# Minibinder substitutions against bacterial isopentenyl-diphosphate Delta-isomerase

Target, isopentenyl-diphosphate Delta-isomerase: MTRNTSEEQLILVDERNRATGSAGKTAIHRAGLLHRAFSIFVVDARGRIVVQQRSPDKYHSGGLWANSCCGHPRCGERTIAAARRRLREELGVTSALSFGFFARYQAALGNGMHENEFVYVYFGRLKSAPRPDPAEIADIAHLSFDDIGRRIARDPHAFTFWFKHYFRNHGAEIARLTEQASRLPAM

Starting binder: MSIEEMTSDQLVDRIVEVKQRIYQREANEADEVLRRILKEMAISDLRELLQELKEALELVEKARQ

In silico complex, binder last:
């Protein structure tokens, strides 16, 4: 079997978040394999959450609104390092990220793609105005926790599965941790 | 003491106290869930998570000085 050394290798985990191996990103999402991931909520000085509209060119969930940034640690990469790396890549900013909670979900995403993830969710405060990468992000907005909840209730189809999952299952934690993050100095 | 017997200052104090108790209960429930997950994780992952949390706490404490 020819090894594809250019394909991103992600960390497979069991239901207890213990590393069990690795696999390529495409195979993982096609087969729905349980893997480690991260999500990021960054807030501005007023406590509004930076949300992104995914580029329509993304291979799943294109054009939908999501939290600030998501991604996967690579094999050998610490999860917080991967989170910081993707924050810089997608939004052009840095933040002193702090772990908030774990999330666990599984969903069919369309086009034969699936997410099956054990997620580290991080919180932080913006140091500077975001400079989104247009290849990844079609648009950004700064919305309060309450505004996001209202928008999801009114038009749930405009939002990614995982963003809705976080608000449905972790709403109190998000409200608390974004308030705490808004009080951090610009770091 | 009944609500009708409290002074304005006592009512303010009581309101703040009750809000804190509600918040603490919610935080305790979230902490119980987190503890359950952490107890099943590999020790190397726990060490990494603790290290990153200590670094975050140090930044918070320095900013308040």

All structures and binding effects described here were computed, not measured.

## D45Q+E52L

In the binder's third helix, Asp45 formed a salt bridge with target Arg36, while Glu52 lay against target Ile80 and hydrogen-bonded to Tyr122. Predicted binding after D45Q+E52L was much weaker, and the starting binder remained the working design. No reliable complex emerged. Glutamine lacks the charge for the bridge and leucine's side chain cannot hydrogen-bond, so either loss could have mattered.

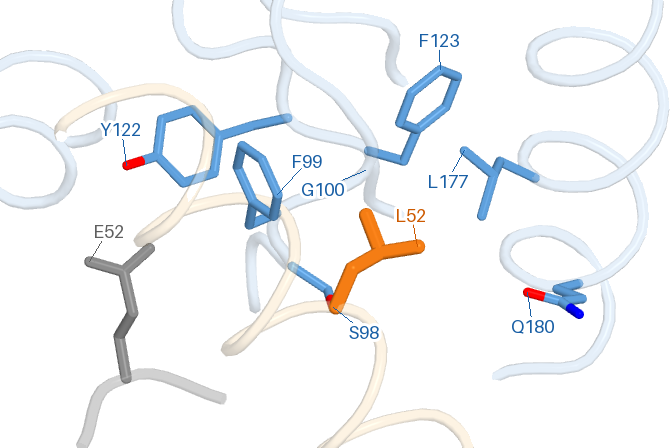
E52L on the earlier design's pose near target Phe99 and Tyr122, with the old side chain gray, the new one orange and target residues blue. Here and below, any dashes link polar atoms that lie close in one sampled model; only those that persist from model to model count as bonds in the text.

## K19R+L46V

Neither Lys19 in the binder's first helix nor Leu46 in its third touched the target consistently. K19R+L46V likely made a tighter binder, and this candidate became the working design. Arg19 and Val46 had no persistent target contacts either, so the interface did not explain the gain.

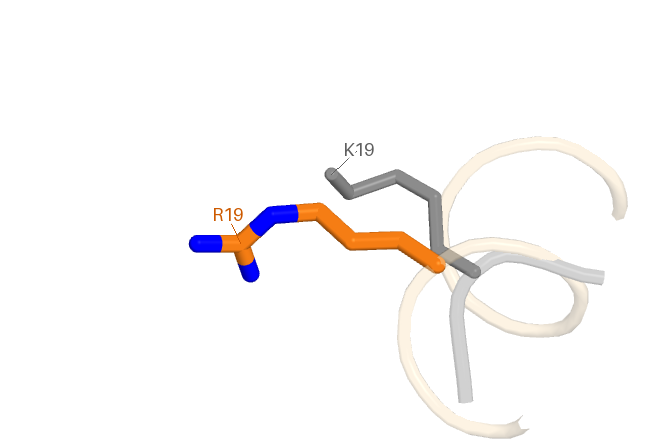
K19R, with no target residue close enough to draw.

## L34Q+L59V

Leu34, in the binder's second helix, rested on target Phe99 and Phe102, and Leu59, in the third, met target Met187. This candidate showed a large predicted loss in affinity and was dropped. Its placement on the target was uncertain. Polar glutamine probably suited the aromatic patch poorly, though the shorter valine may also have contributed.

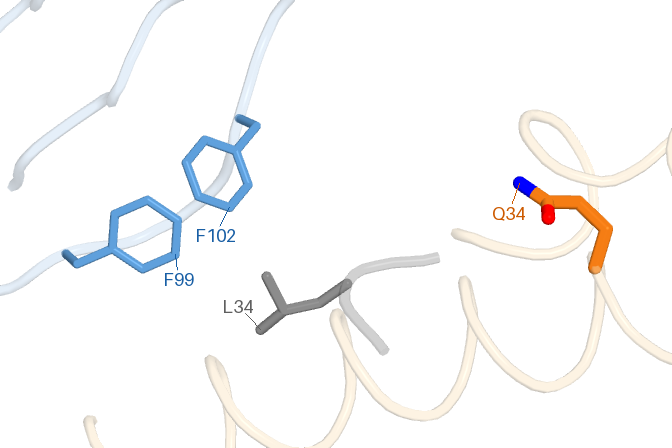
L34Q on the earlier design's pose, with target Phe99 and Phe102.

## Q24N

Binder Gln24 sat in the loop after the first helix, without lasting target contact. The predicted effect of Q24N on affinity was strongly beneficial, and it joined the working design.

Asn24 itself only grazed target Gln180, but its neighbors engaged. Binder Arg19 gained a salt bridge to target Glu173 and a hydrogen bond to the Gly100 backbone, and binder Tyr23 bonded to the target's Ser98 backbone. Binder Ala30 and Ile37 lost contact with target Glu173 and Phe118, respectively. The shorter side chain may have favored a loop shape that seated the first helix better.

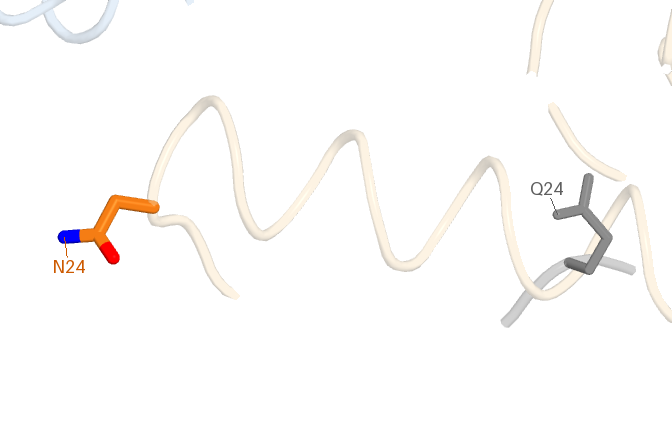
Q24N, with the old binder laid onto the new pose and no target residue near enough to draw.

## R25E+E40L

Arg25, in the same binder loop, paired with target Glu173 while lying near the like-charged Arg176. Binder Glu40, in the second helix, formed a salt bridge with target Arg16. Binding after R25E+E40L was predicted to be far weaker, so neither was kept. The candidate had no dependable docking position, plausibly because it removed both bridges and put an acid beside target Glu173.

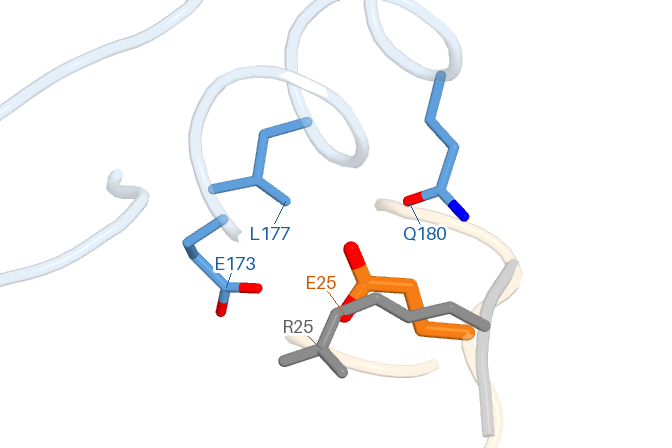
R25E on the earlier design's pose, with target Glu173, Leu177 and Gln180.

## D45H+L59H

Binder Asp45 paired with target Arg36, and binder Leu59 lay against target Met187. D45H+L59H likely made a much looser binder than the working design and was set aside. No clear binding arrangement was found. Histidine supplies neither aspartate's negative charge nor leucine's nonpolar surface, and either mismatch could have been responsible.

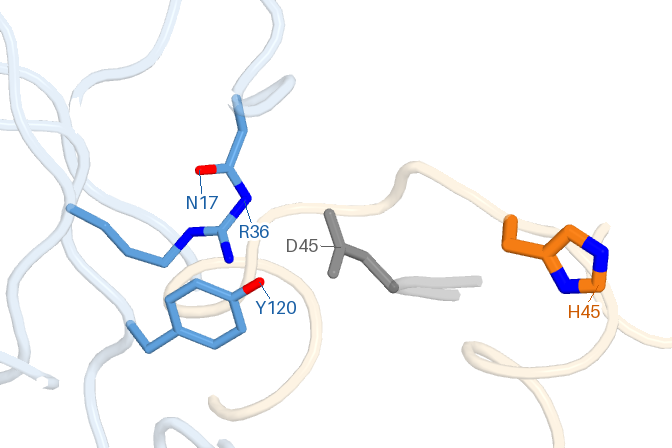
D45H on the earlier design's pose, with target Asn17, Arg36 and Tyr120.

## R19K+Y23L

Binder Arg19 bonded to target Glu173 and the Gly100 backbone. Binder Tyr23 hydrogen-bonded to the target backbone at Ser98 and Phe99, and nestled against Ser98, Phe123, Leu177 and Gln180. Against the target, this candidate showed a steep computed loss in affinity and was discarded. The complex could not be modelled reliably. Leucine lacks tyrosine's ring and hydroxyl, and lysine offers fewer hydrogen-bonding options than arginine, so both may have loosened the first helix's hold.

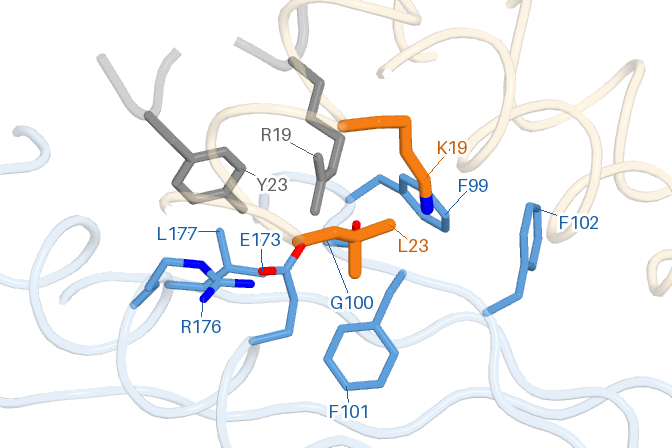
R19K+Y23L on the earlier design's pose, with target residues including Phe99, Gly100, Glu173 and Leu177.

## E52R

Binder Glu52 touched target Ile80 and hydrogen-bonded to Tyr122. The expected effect of E52R on affinity was severely detrimental, and the working design kept its glutamate. The candidate found no settled position on the target. As with leucine earlier, the replacement side chain could not accept a hydrogen bond from the tyrosine, a plausible common cause. Arginine also added bulk and reversed the charge.

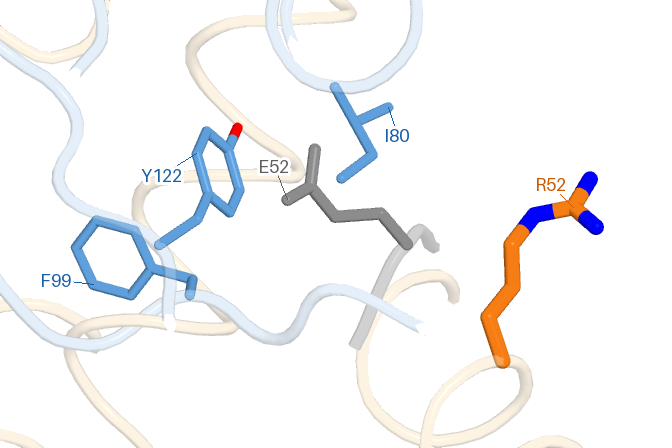
E52R on the earlier design's pose, with target Ile80, Phe99 and Tyr122.

## I37V+M41L

Ile37, in the binder's second helix, and Met41, in the following loop, both leaned on target Phe102, and Met41 also reached target Asn17. Modelled binding after I37V+M41L was much weaker, and the pair was not retained. Neither new residue held a target contact. Binder Glu40 and Glu48 also stopped packing against target Arg16 and Arg78, respectively, and binder Arg25 no longer lay near target Arg176. Both replacements were hydrophobic, which suggested that reach and shape mattered too.

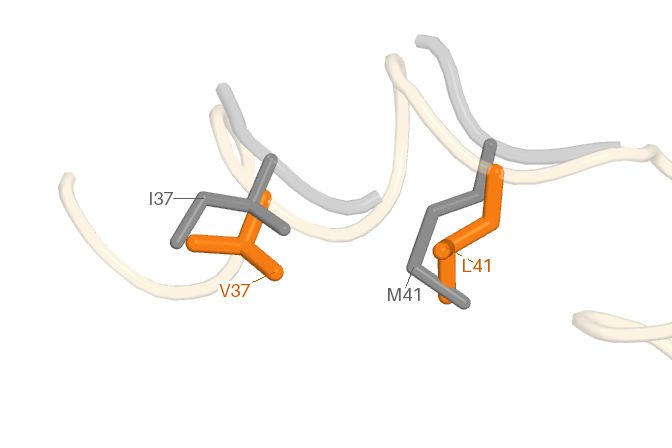
I37V+M41L, with the old binder laid onto the new pose and no target residue within drawing range.

## E48D+V60L

In the binder's third helix, Glu48 rested against target Arg78, and Val60 brushed target Leu184 and Pro185. E48D+V60L likely made the binder neither tighter nor looser, so the working design stood. Asp48 kept the Arg78 contact, and Leu60 sat more fully against Leu184 and Pro185. Both positions appeared to tolerate these conservative changes, although opposing effects could have cancelled.

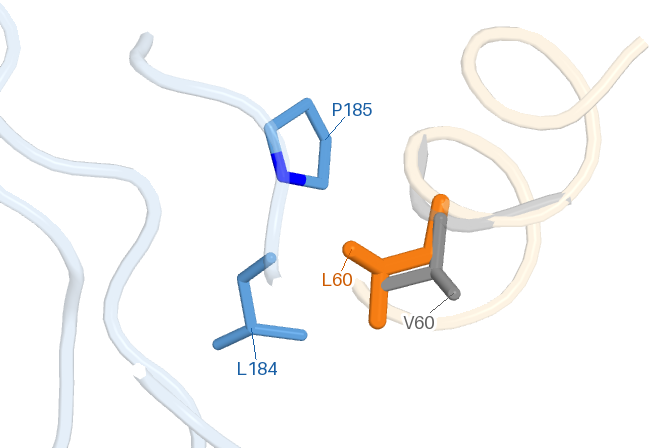
V60L, with target Leu184 and Pro185.

## R25L+L59E

Binder Arg25 bridged to target Glu173 near Arg176, and binder Leu59 contacted target Met187. The candidate showed a large computed loss in affinity and went no further. Its binding position was unresolved. Leucine removed a salt bridge and glutamate put a charge beside a nonpolar methionine, either of which might have been costly.

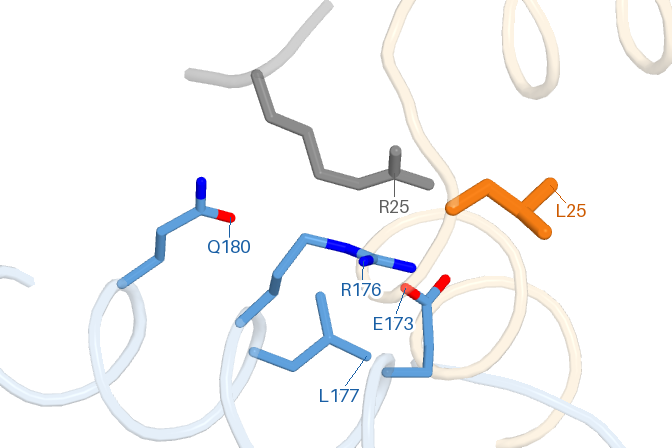
R25L on the earlier design's pose, with target Glu173, Arg176, Leu177 and Gln180.

## M41R+L49Q

Binder Met41 lay against target Asn17 and Phe102, while Leu49, in the binder's third helix, covered target Phe99 and Phe102. The predicted effect on affinity was strongly detrimental, and both substitutions were left behind. No trustworthy complex was obtained. Both put polar groups on the aromatic patch, and Arg41 may also have been repelled by target Arg16 and Arg18.

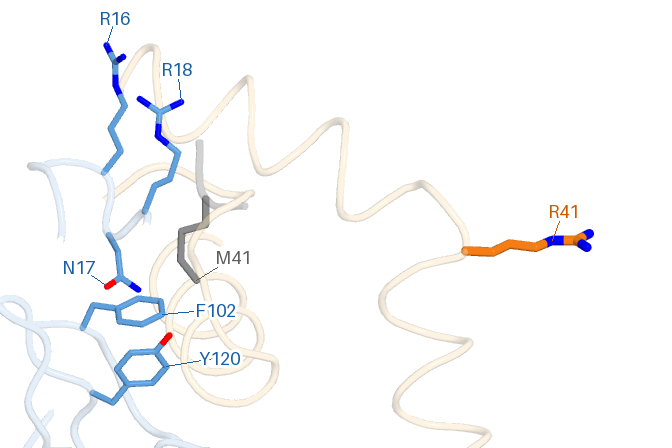
M41R on the earlier design's pose, with target residues including Arg16, Asn17, Arg18 and Phe102.

## R25L

This candidate changed only binder Arg25, which lay near target Arg176 and formed a salt bridge with Glu173. Predicted binding after R25L was far weaker, and arginine stayed. Again no reliable complex formed, so this substitution was damaging even without L59E. Together with the R25E candidate, it suggested that attraction to Glu173 outweighed any repulsion from Arg176.

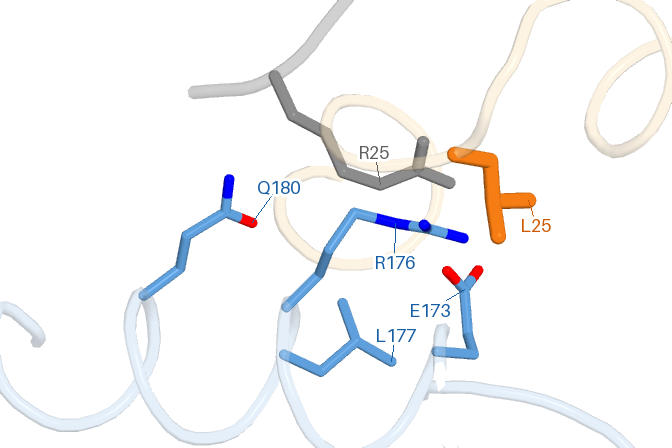
R25L alone on the earlier design's pose, near target Glu173 and Arg176.

## E40D+A63P

Binder Glu40 paired with target Arg16, and Ala63, near the end of the binder's third helix, touched target Pro185. E40D+A63P likely made a far looser binder and was not adopted. The docking was uncertain. Aspartate might have been too short for the bridge, or proline might have distorted the helix end.

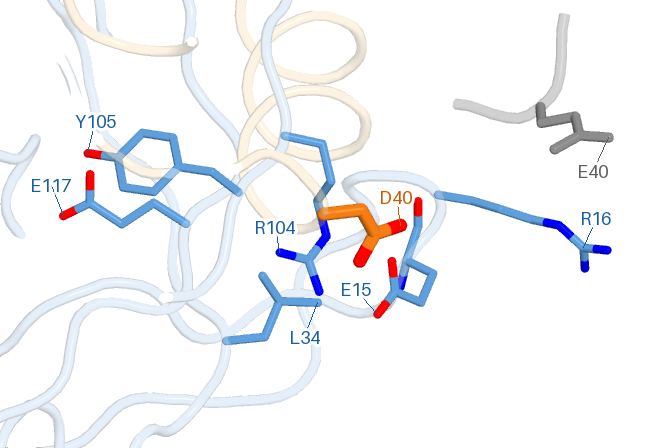
E40D on the earlier design's pose, with target residues including Glu15, Arg16 and Arg104.

## L38A+L59I

Leu38, in the binder's second helix, contacted target Phe102, and binder Leu59 met target Met187. This candidate showed a large predicted loss in affinity, leaving the working design unchanged. It could not be placed reliably. Alanine probably left a gap over Phe102, although isoleucine's different branching may also have fitted poorly.

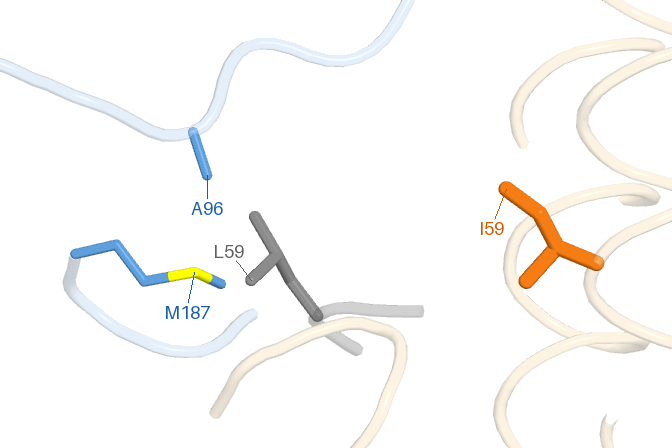
L59I on the earlier design's pose, with target Ala96 and Met187.

## N28S+A56R

Binder loop residue Asn28 only skimmed target Glu173 and Arg176, and Ala56, in the third helix, made slight contact with target Leu97 and Ser98. The expected effect on affinity was beneficial, and the candidate became the working design.

Ser28 had no consistent target contact, whereas Arg56 lay against target Ala96 and hydrogen-bonded to Ser98. Binder Tyr23 gained packing with target Gly100, and binder Ile37 regained target Phe118. Binder Leu53 left target Phe99, and binder Glu52 lost its packing with target Tyr122 but kept the hydrogen bond. Arginine's reach plausibly helped, though neither substitution was tested alone.

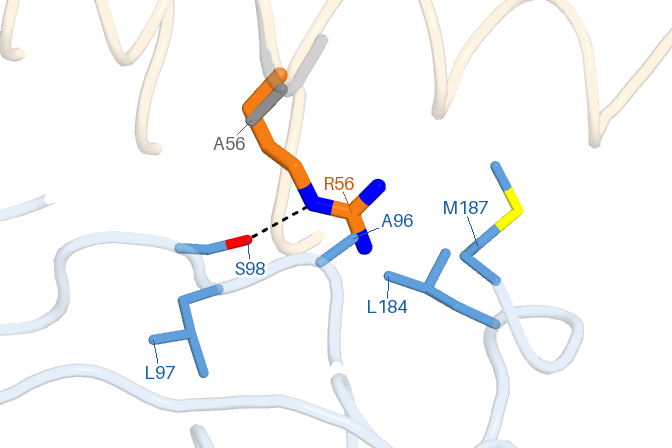
A56R, with target residues including Ala96, Leu97 and Ser98.

## Resulting design

The best design carried K19R+Q24N+N28S+L46V+A56R. It was predicted to bind far more strongly than the starting binder, with a confidently modelled interface.

Final binder: MSIEEMTSDQLVDRIVEVRQRIYNREASEADEVLRRILKEMAISDVRELLQELKERLELVEKARQ

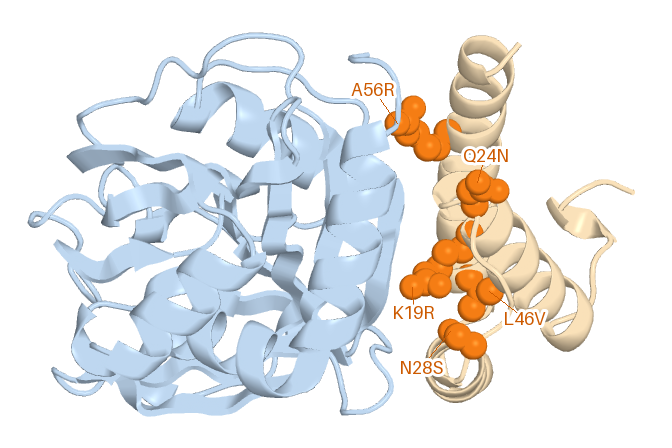
The final complex, with the target pale blue, the binder pale orange and side chains that differ from the start as orange spheres.

## What the predictions favored

The predictions favored a hydrophobic center, with binder Leu34, Ile37, Leu38, Met41 and Leu49 covering the target's Phe99 and Phe102 patch. Beside it, binder Tyr23 supplied a ring for packing and hydrogen bonds to the target backbone. Leucine at binder position 59 suited target Met187, though its replacements were only tried in pairs.

Around that center, the favored binder had arginines at 19 and 25 for target Glu173, Glu40 by target Arg16, Asp45 for target Arg36, and Glu52 to accept a hydrogen bond from target Tyr122. Asparagine was preferred at binder position 24, apparently indirectly, and the long, hydrogen-bonding Arg56 near target Ser98 was part of a favorable pair.

The predictions argued against polar or shorter side chains over the aromatic patch and against removing or reversing the paired charges. Single substitutions supported this warning only at binder positions 25 and 52, and the rest was inferred from paired changes.